Substitutions in a nanobody designed against Microcin-D immunity protein

The target is Microcin-D immunity protein from Gammaproteobacteria, or possibly one domain of it.

Target sequence: MSKKLIDFARNFIASNIDADEFADPYIAMWKAERNARQLTIDGPDVDEASSSLFCLADSYNPDVRREEYELDDNALRTGVKATLEKFNLLHNV

Starting nanobody, numbered sequentially along the chain: EVQLVESGGGLVQPGGSLRLSCAASGRTDDTDFMGWFRQAPGKGRELVASIGSLDGPTYYPDSVEGRFTISRDNAKRMVYLQMNSLRAEDTAVYYCAALGLEESDEFKYYWGQGTQVTVSS

The two are predicted to dock like this:
């Protein structure tokens, strides 16, 4: 289940999905897995990665008047890629 | 492939209600989620409701929580959005969307053509 969240993030950094199409749906799917207690099924590293991605998605704001702590499209995409790199999840294994 | 057709948009007064319908055809049982996005002029698309595949839960952002309800009739291949207590800021084109996982591990969005909702006194 959490592998779907990682795959969705991979599609986002590959530019197949816009930030507006990624951020809130990621939050929705992440909360669905949390509520079903499925976030830990794929192990602690995937659990930690998916939660880090949730925090990034939650900080995304497409409005040009966004607060300084909020992310635009490029900052979100950069953070997601860095997170996947940190956990060695850029590619399927 | 998935084809989506929205209906039910229109003009309504503040505080009013509308029910949007989305008729799905094609391979809808492969989608990971279905939902409704809206787009006001000059803005990006905003998710307003989603419902997960099979027995998945619903999700709503804070802006519509308690006012909008998504539901699904799998036998009729329909997804509905009940919108209550409508406000001027809900004015937008509403799109039905499905997110499916292709065999190549690529996610693909399928979009309807959109239906206009206008909330105005």
């Amino acid at each position: 289940m959490s592998k779907k969240l990682i795959d969705f993030a991979r599609n986002f950094i590959a530019s197949n999905i816009d930030a507006d199409e990624f951020a809130d749906p990621y939050i929705a799917m992440w909360k669905a897995e949390r509520n079903a207690r499925q976030l830990t099924i794929d192990g602690p590293d995937v659990d930690e990665a998916s939660s880090s991605l949730f925090c990034l998605a939650d900080s995304y704001n497409p409005d040009v008047r966004r607060e300084e702590y909020e992310l635009d499209d490029n900052a979100l995409r950069t953070g997601v890629k860095a997170t996947l790199e940190k956990f060695n999840l850029l590619h399927n294994v | 492939e998935v084809q989506l057709v929205e209906s039910g948009g229109g003009l309504v007064q503040p505080g009013g209600s509308l029910r949007l319908s989305c008729a799905a055809s094609g391979r809808t049982d492969d989608t990971d989620f279905m939902g409704w996005f809206r787009q006001a002029p000059g803005k990006g698309r905003e998710l307003v409701a989603s419902i997960g595949s099979l027995d998945g839960p619903t999700y709503y952002p804070d802006s519509v929580e308690g006012r909008f309800t998504i539901s699904r009739d799998n036998a009729k291949r329909m997804v509905y959005l009940q919108m209550n207590s409508l406000r001027a800021e809900d004015t937008a084109v509403y799109y039905c969307a499905a997110l499916g996982l292709e065999e190549s591990d690529e996610f693909k969005y399928y979009w309807g053509q959109g239906t206009q909702v206008t909330v105005s006194s």

Nothing here is measured: every structure and every effect on binding is a model's prediction.

1. There is reason to expect that Y59L makes binding to the target much weaker. In the starting design, which serves as the template, Tyr59 of CDR2 lies against Ile27 and Ala28 on a target helix. Leucine is hydrophobic too, but it is shorter and branched, and may be unable to cover that patch as a flat ring does. The variant cannot be placed reliably on the target, so its own contacts are unknown.

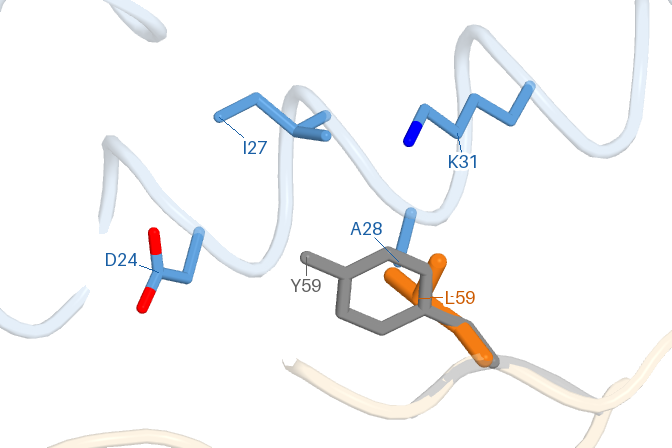
Y59L laid onto the template's pose near target Asp24, Ile27, Ala28 and Lys31, with the old side chain gray, the new one orange and target residues blue. These views use one predicted model apiece and draw its polar contacts as dashes; the text counts only contacts that most of the models share.

2. In simulations of the complex, the Y59S variant is predicted to bind far less favorably than the template. Serine keeps a hydroxyl but has almost no nonpolar surface to offer the target's Ile27 and Ala28, and the binding position becomes uncertain. Taken with leucine, this suggests that neither hydrophobicity nor a hydroxyl alone replaces tyrosine here.

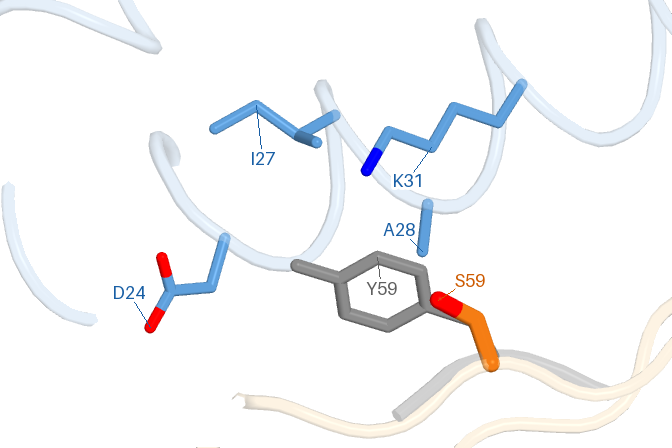
Y59S beside target Asp24, Ile27, Ala28 and Lys31.

3. The model suggests that L99I/E106D leaves affinity much lower than before. Both positions are in CDR3, where Leu99 rests against the target's Phe8 and Glu106 hydrogen-bonds to its Asn16. Isoleucine moves the branch closer to the backbone, and aspartate shortens the acid's reach by one carbon. Either could spoil a contact, but with two substitutions and no dependable complex, their effects cannot be separated.

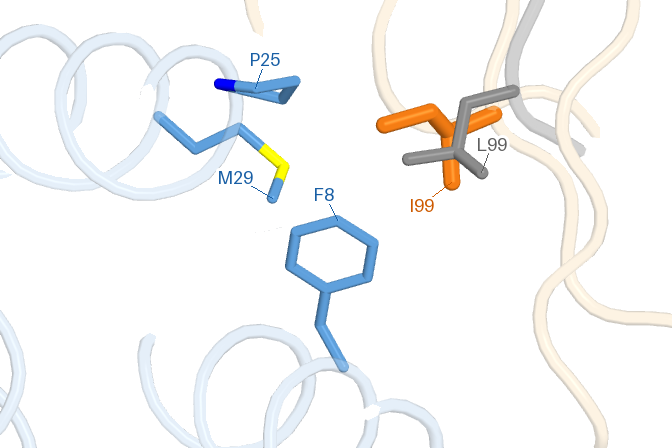
L99I with target Phe8, Pro25 and Met29.

4. We can expect F33P to weaken binding considerably. Phe33 in CDR1 contacts the target's Pro25 in the template, whereas the variant finds no convincing placement. The missing ring need not be the cause. Proline also removes a backbone NH and restricts the chain just where CDR1 runs into a framework strand, so it may distort the nanobody itself.

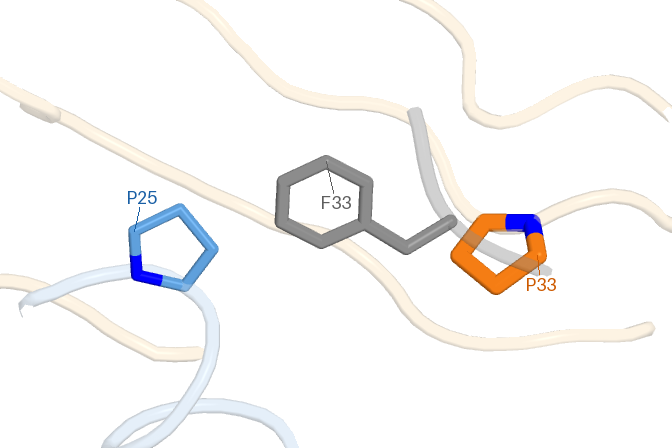
F33P laid onto the template's pose, next to target Pro25.

5. The Y109F variant is computed to bind much less favorably than the template. Tyr109 in CDR3 lies against the target's Glu21 and hydrogen-bonds to that residue's backbone. Phenylalanine differs only in lacking the hydroxyl, yet the model no longer settles on a binding position. The simplest inference is that the hydroxyl makes this bond and helps anchor the loop.

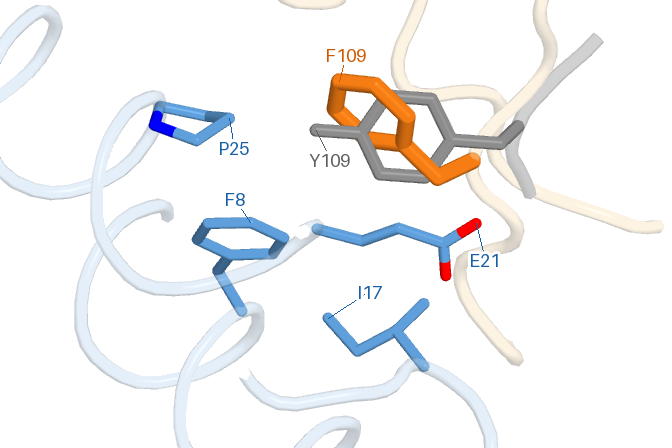
Y109F among target Phe8, Ile17, Glu21 and Pro25.

6. According to the model, L99F/D105G lowers affinity sharply and leaves the arrangement of the complex in doubt. The template's Leu99 touches target Phe8, while Asp105, further along CDR3, hydrogen-bonds through its backbone to target Asn11. Glycine could still make that bond, but may loosen the loop that presents it, and a rigid phenyl ring may fit differently from leucine. Neither substitution can be singled out.

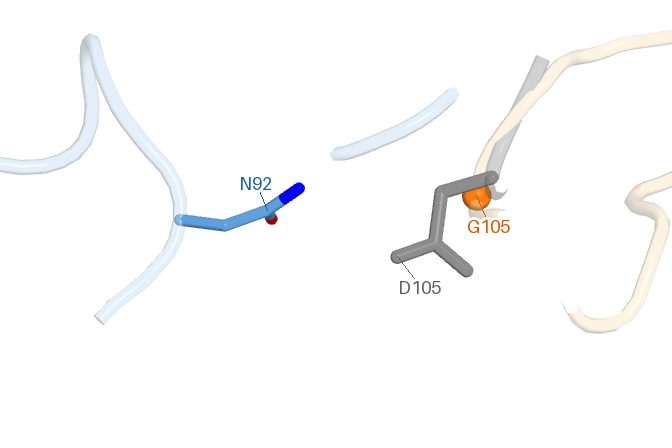
D105G near target Asn92.

7. Y59M/D105N is expected to make binding weaker. Methionine puts a flexible chain where the tyrosine ring meets the target's Ile27 and Ala28, and asparagine removes the charge at 105 while keeping the backbone group that bonds to target Asn11. No reliable complex emerges. The decline is smaller than with leucine or serine at 59, though either substitution could account for that difference.

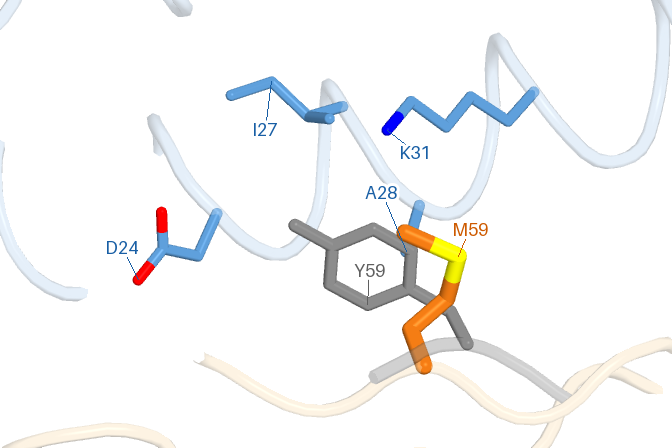
Y59M beside target Asp24, Ile27, Ala28 and Lys31.

8. In simulation, the Y109W variant is predicted to bind less favorably than the template, and its placement is uncertain. Tryptophan offers a broad ring and a hydrogen-bond donor, which may be why it fares less poorly than phenylalanine. Its donor sits at a different distance and angle, however, and probably cannot reproduce tyrosine's bond to the backbone of target Glu21.

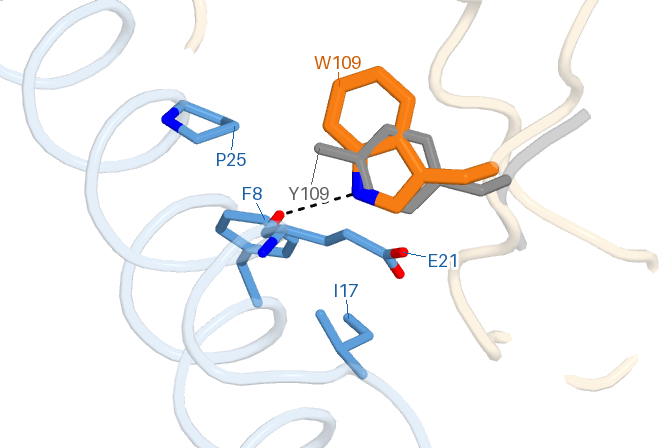
Y109W among target Phe8, Ile17, Glu21 and Pro25.

9. The model suggests that L99W leaves affinity about where it was. Where leucine meets the target's Phe8, tryptophan meets Pro25, and the interface readjusts. The binder's Asp105 gains a salt bridge to Lys3 and Tyr109 reaches Ile17, but Phe33 loses Pro25, Arg45 loses its salt bridge to Glu21, and Phe107 loses Asp7. Gains and losses appear to cancel, and the template keeps Leu99.

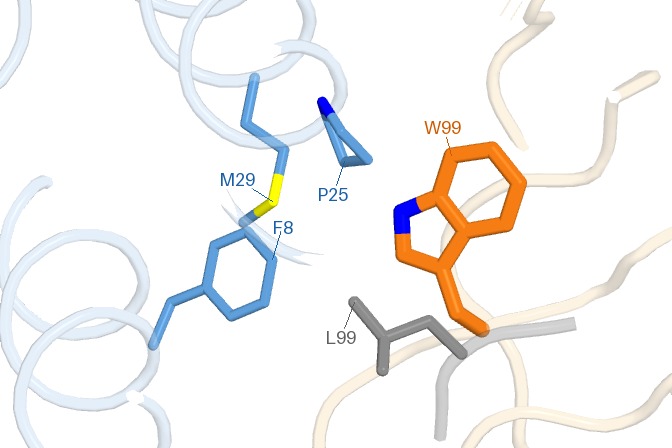
L99W with target Phe8, Pro25 and Met29.

10. There is reason to expect much weaker binding from D105I/Y109R, which has no well-defined position on the target. Arginine might seem a good partner for the target's Glu21, but the template's Tyr109 engages that residue through packing and a backbone hydrogen bond, which a flexible cation may not reproduce. Branched isoleucine at 105 could also disturb the loop's bond to target Asn11, so the cause remains unassigned.

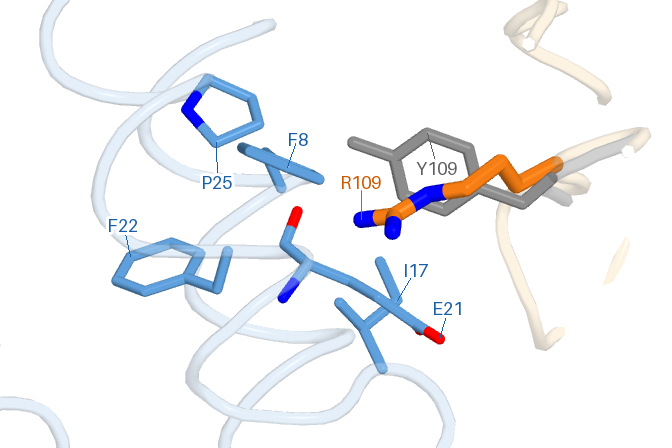
Y109R laid onto the template's pose among target Phe8, Ile17, Glu21, Phe22 and Pro25.

11. In the simulated complex, S50R/L99M is predicted to bind far less favorably than the template. Ser50 in CDR2 only grazes the target's Ala28, and a long, charged arginine may find no room there. Methionine, meanwhile, gives up the branched shape that Leu99 presents to target Phe8. The model offers no trustworthy structure to tell us which matters more.

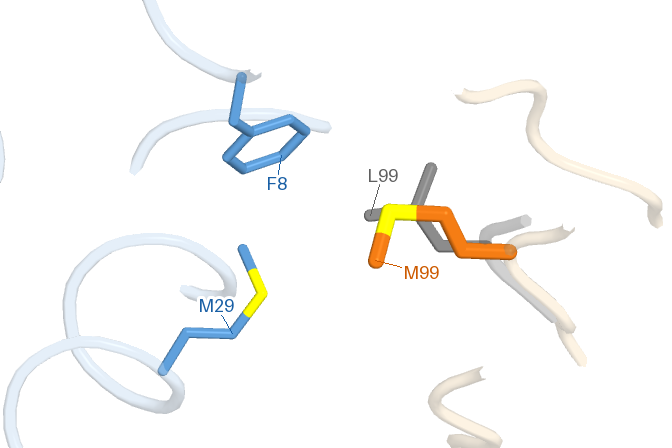
L99M laid onto the template's pose near target Phe8 and Met29.

12. The model puts affinity higher with S104P than before. Neither serine nor proline at this CDR3 position makes a lasting contact with the target, but the neighboring Asp105 now forms a salt bridge with the target's Lys3 and lies against its Asp7. The effect is presumably indirect, with proline holding the loop in a shape that suits the target's first helix. This variant becomes the template.

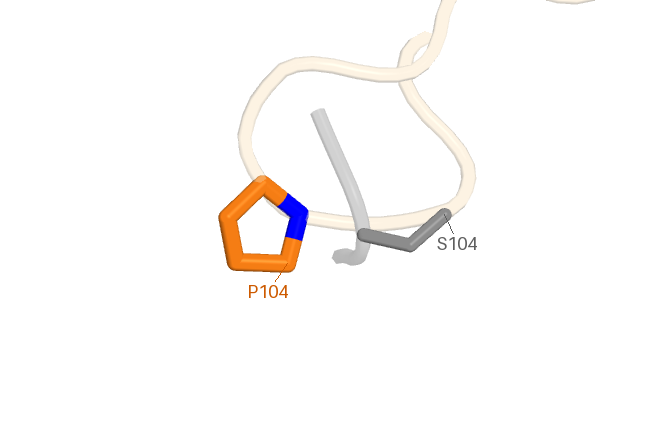
S104P, with no target residue close enough to be drawn.

13. F107D can be expected to weaken binding greatly. Phe107 in CDR3 lies across the target's Asp7, Phe8 and Asn11, and its backbone hydrogen-bonds to Asn11. Aspartate removes that broad contact surface and would bring a negative charge close to Asp7. Both effects plausibly contribute, although the variant is placed too uncertainly to confirm either.

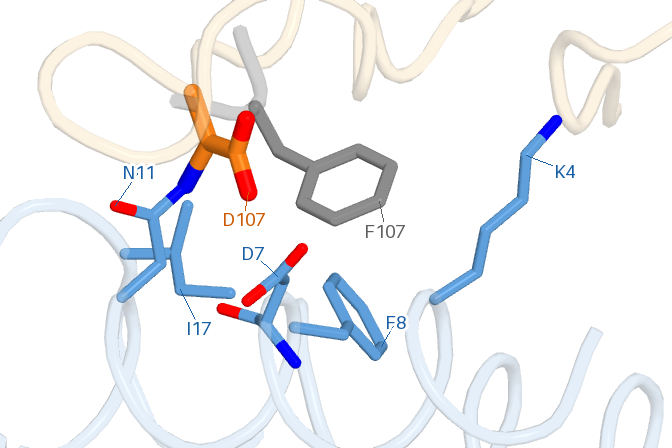
F107D with target Lys4, Asp7, Phe8, Asn11 and Ile17.

14. The D105H variant is computed to bind more favorably than the template. Asp105 has a mixed environment, pairing with the target's Lys3 but sitting near the like charge of Asp7. Histidine gives up the salt bridge, hydrogen-bonds to Asp7, lies against both Asp7 and Asn92, and retains the backbone bond to Asn11. Turning a repulsion into a hydrogen bond, with some added packing, apparently outweighs the lost ion pair. His105 joins Pro104 in the template.

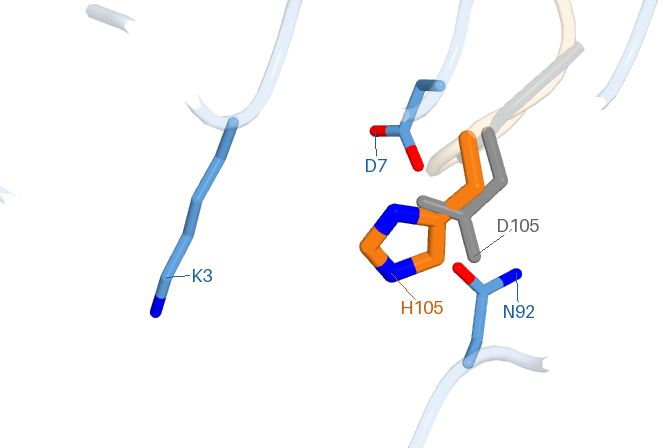
D105H with target Lys3, Asp7 and Asn92.

15. The model suggests that T31I/F33A raises affinity. Position 31 in CDR1 has no persistent target contact before or after, and alanine at 33 gives up the contact with target Pro25. Elsewhere, the framework's Arg45 and Leu47 gain backbone hydrogen bonds to the target's Asp20 and Asp24, respectively, while Leu99 loses a contact with Met29 and Lys43 approaches the like-charged Arg65. The nanobody may be settling differently on its framework side, but neither substitution can take the credit alone. The ring at 33 is dispensable here, which supports a backbone explanation for F33P. Both substitutions enter the template.

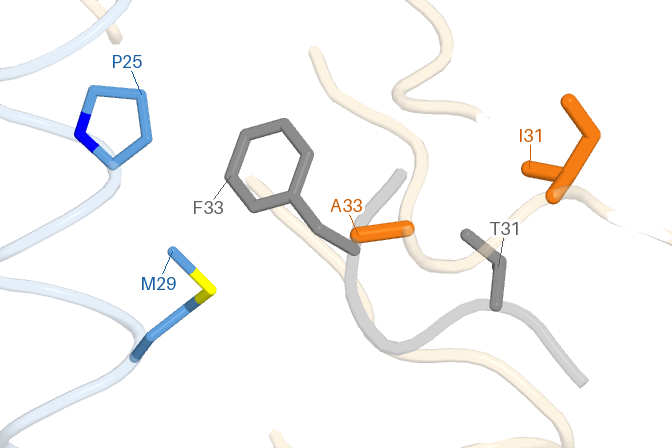
T31I/F33A, with target Pro25 and Met29.

16. Much weaker binding is to be expected from Y109A. In the current template, Tyr109 contacts the target's Phe8, Ile17 and Glu21 and still hydrogen-bonds to the Glu21 backbone. A methyl group is too short to do this work, and the complex becomes ill-defined. Together with phenylalanine and tryptophan, the result argues for a ring carrying a precisely placed donor.

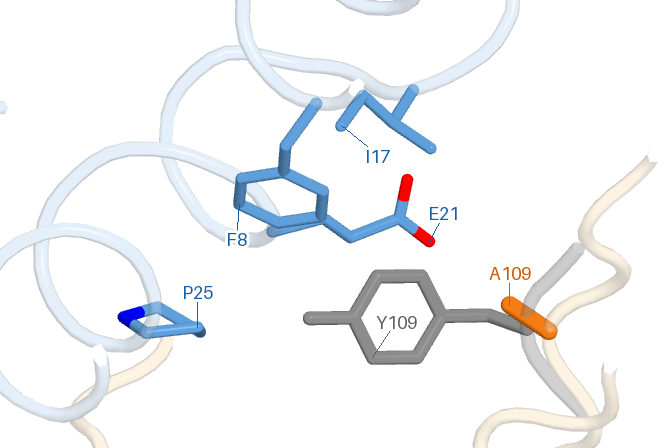
Y109A laid onto the template's pose among target Phe8, Ile17, Glu21 and Pro25.

17. In simulation, the L99A variant is predicted to bind far less favorably than the template and cannot be positioned with confidence. Shortening Leu99 probably leaves a gap against the target's Phe8. Since tryptophan is tolerated, the position seems to need nonpolar bulk, though not necessarily leucine's. The isoleucine, phenylalanine and methionine variants each carry a second substitution, so they cannot refine that conclusion.

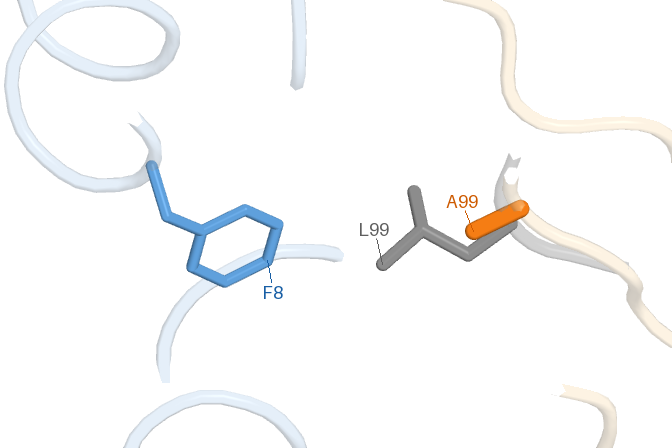
L99A laid onto the template's pose beside target Phe8.

The best design overall is variant 15, carrying T31I/F33A/S104P/D105H. It is predicted to bind far more favorably than the starting nanobody, although confidence in its modelled interface is only moderate.

Final sequence: EVQLVESGGGLVQPGGSLRLSCAASGRTDDIDAMGWFRQAPGKGRELVASIGSLDGPTYYPDSVEGRFTISRDNAKRMVYLQMNSLRAEDTAVYYCAALGLEEPHEFKYYWGQGTQVTVSS

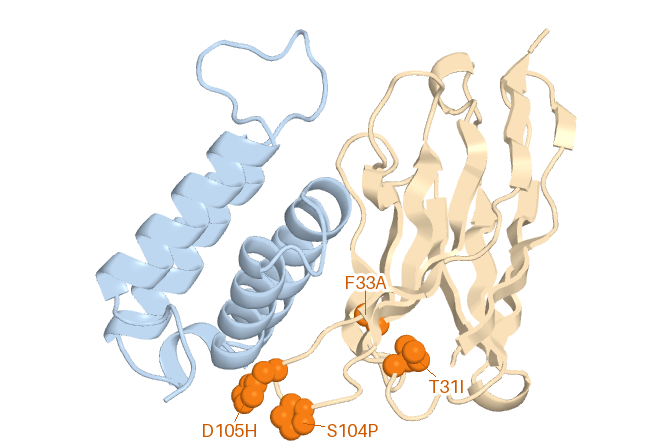
The whole final complex, with the target pale blue, the binder pale orange and the side chains that differ from the start as orange spheres.

The predictions favor a binder that covers the target's Phe8 and its surroundings with large CDR3 side chains: phenylalanine at 107 across Asp7, Phe8 and Asn11, a bulky nonpolar residue such as leucine at 99, and tyrosine at 109, which also reaches Ile17 and bonds to the Glu21 backbone. They favor proline at 104, probably for loop shape, and histidine over aspartate at 105, facing the target's Asp7 and Asn92. In CDR2, tyrosine at 59 is the preferred cover for target Ile27 and Ala28. In CDR1, Ile31 and Ala33 are favored as a pair, though neither contacts the target steadily.

The framework supplies much of the remaining modelled interface, with Arg45 pairing with the target's Asp18 and Glu21, Lys43 with Asp63, Trp111 bonding to Glu21, and Phe37 and Leu47 meeting Pro25. In the loops, Asp32 pairs with target Lys4 and Pro57 touches Ala32. These binder positions are not varied, so their importance is inferred from contacts alone.

The predictions argue against replacing either tyrosine, even with a close relative, against shrinking Leu99 to alanine, and against proline at 33. They also disfavor an acid at 107, where the target's Asp7 and Phe8 appear to call for an uncharged ring.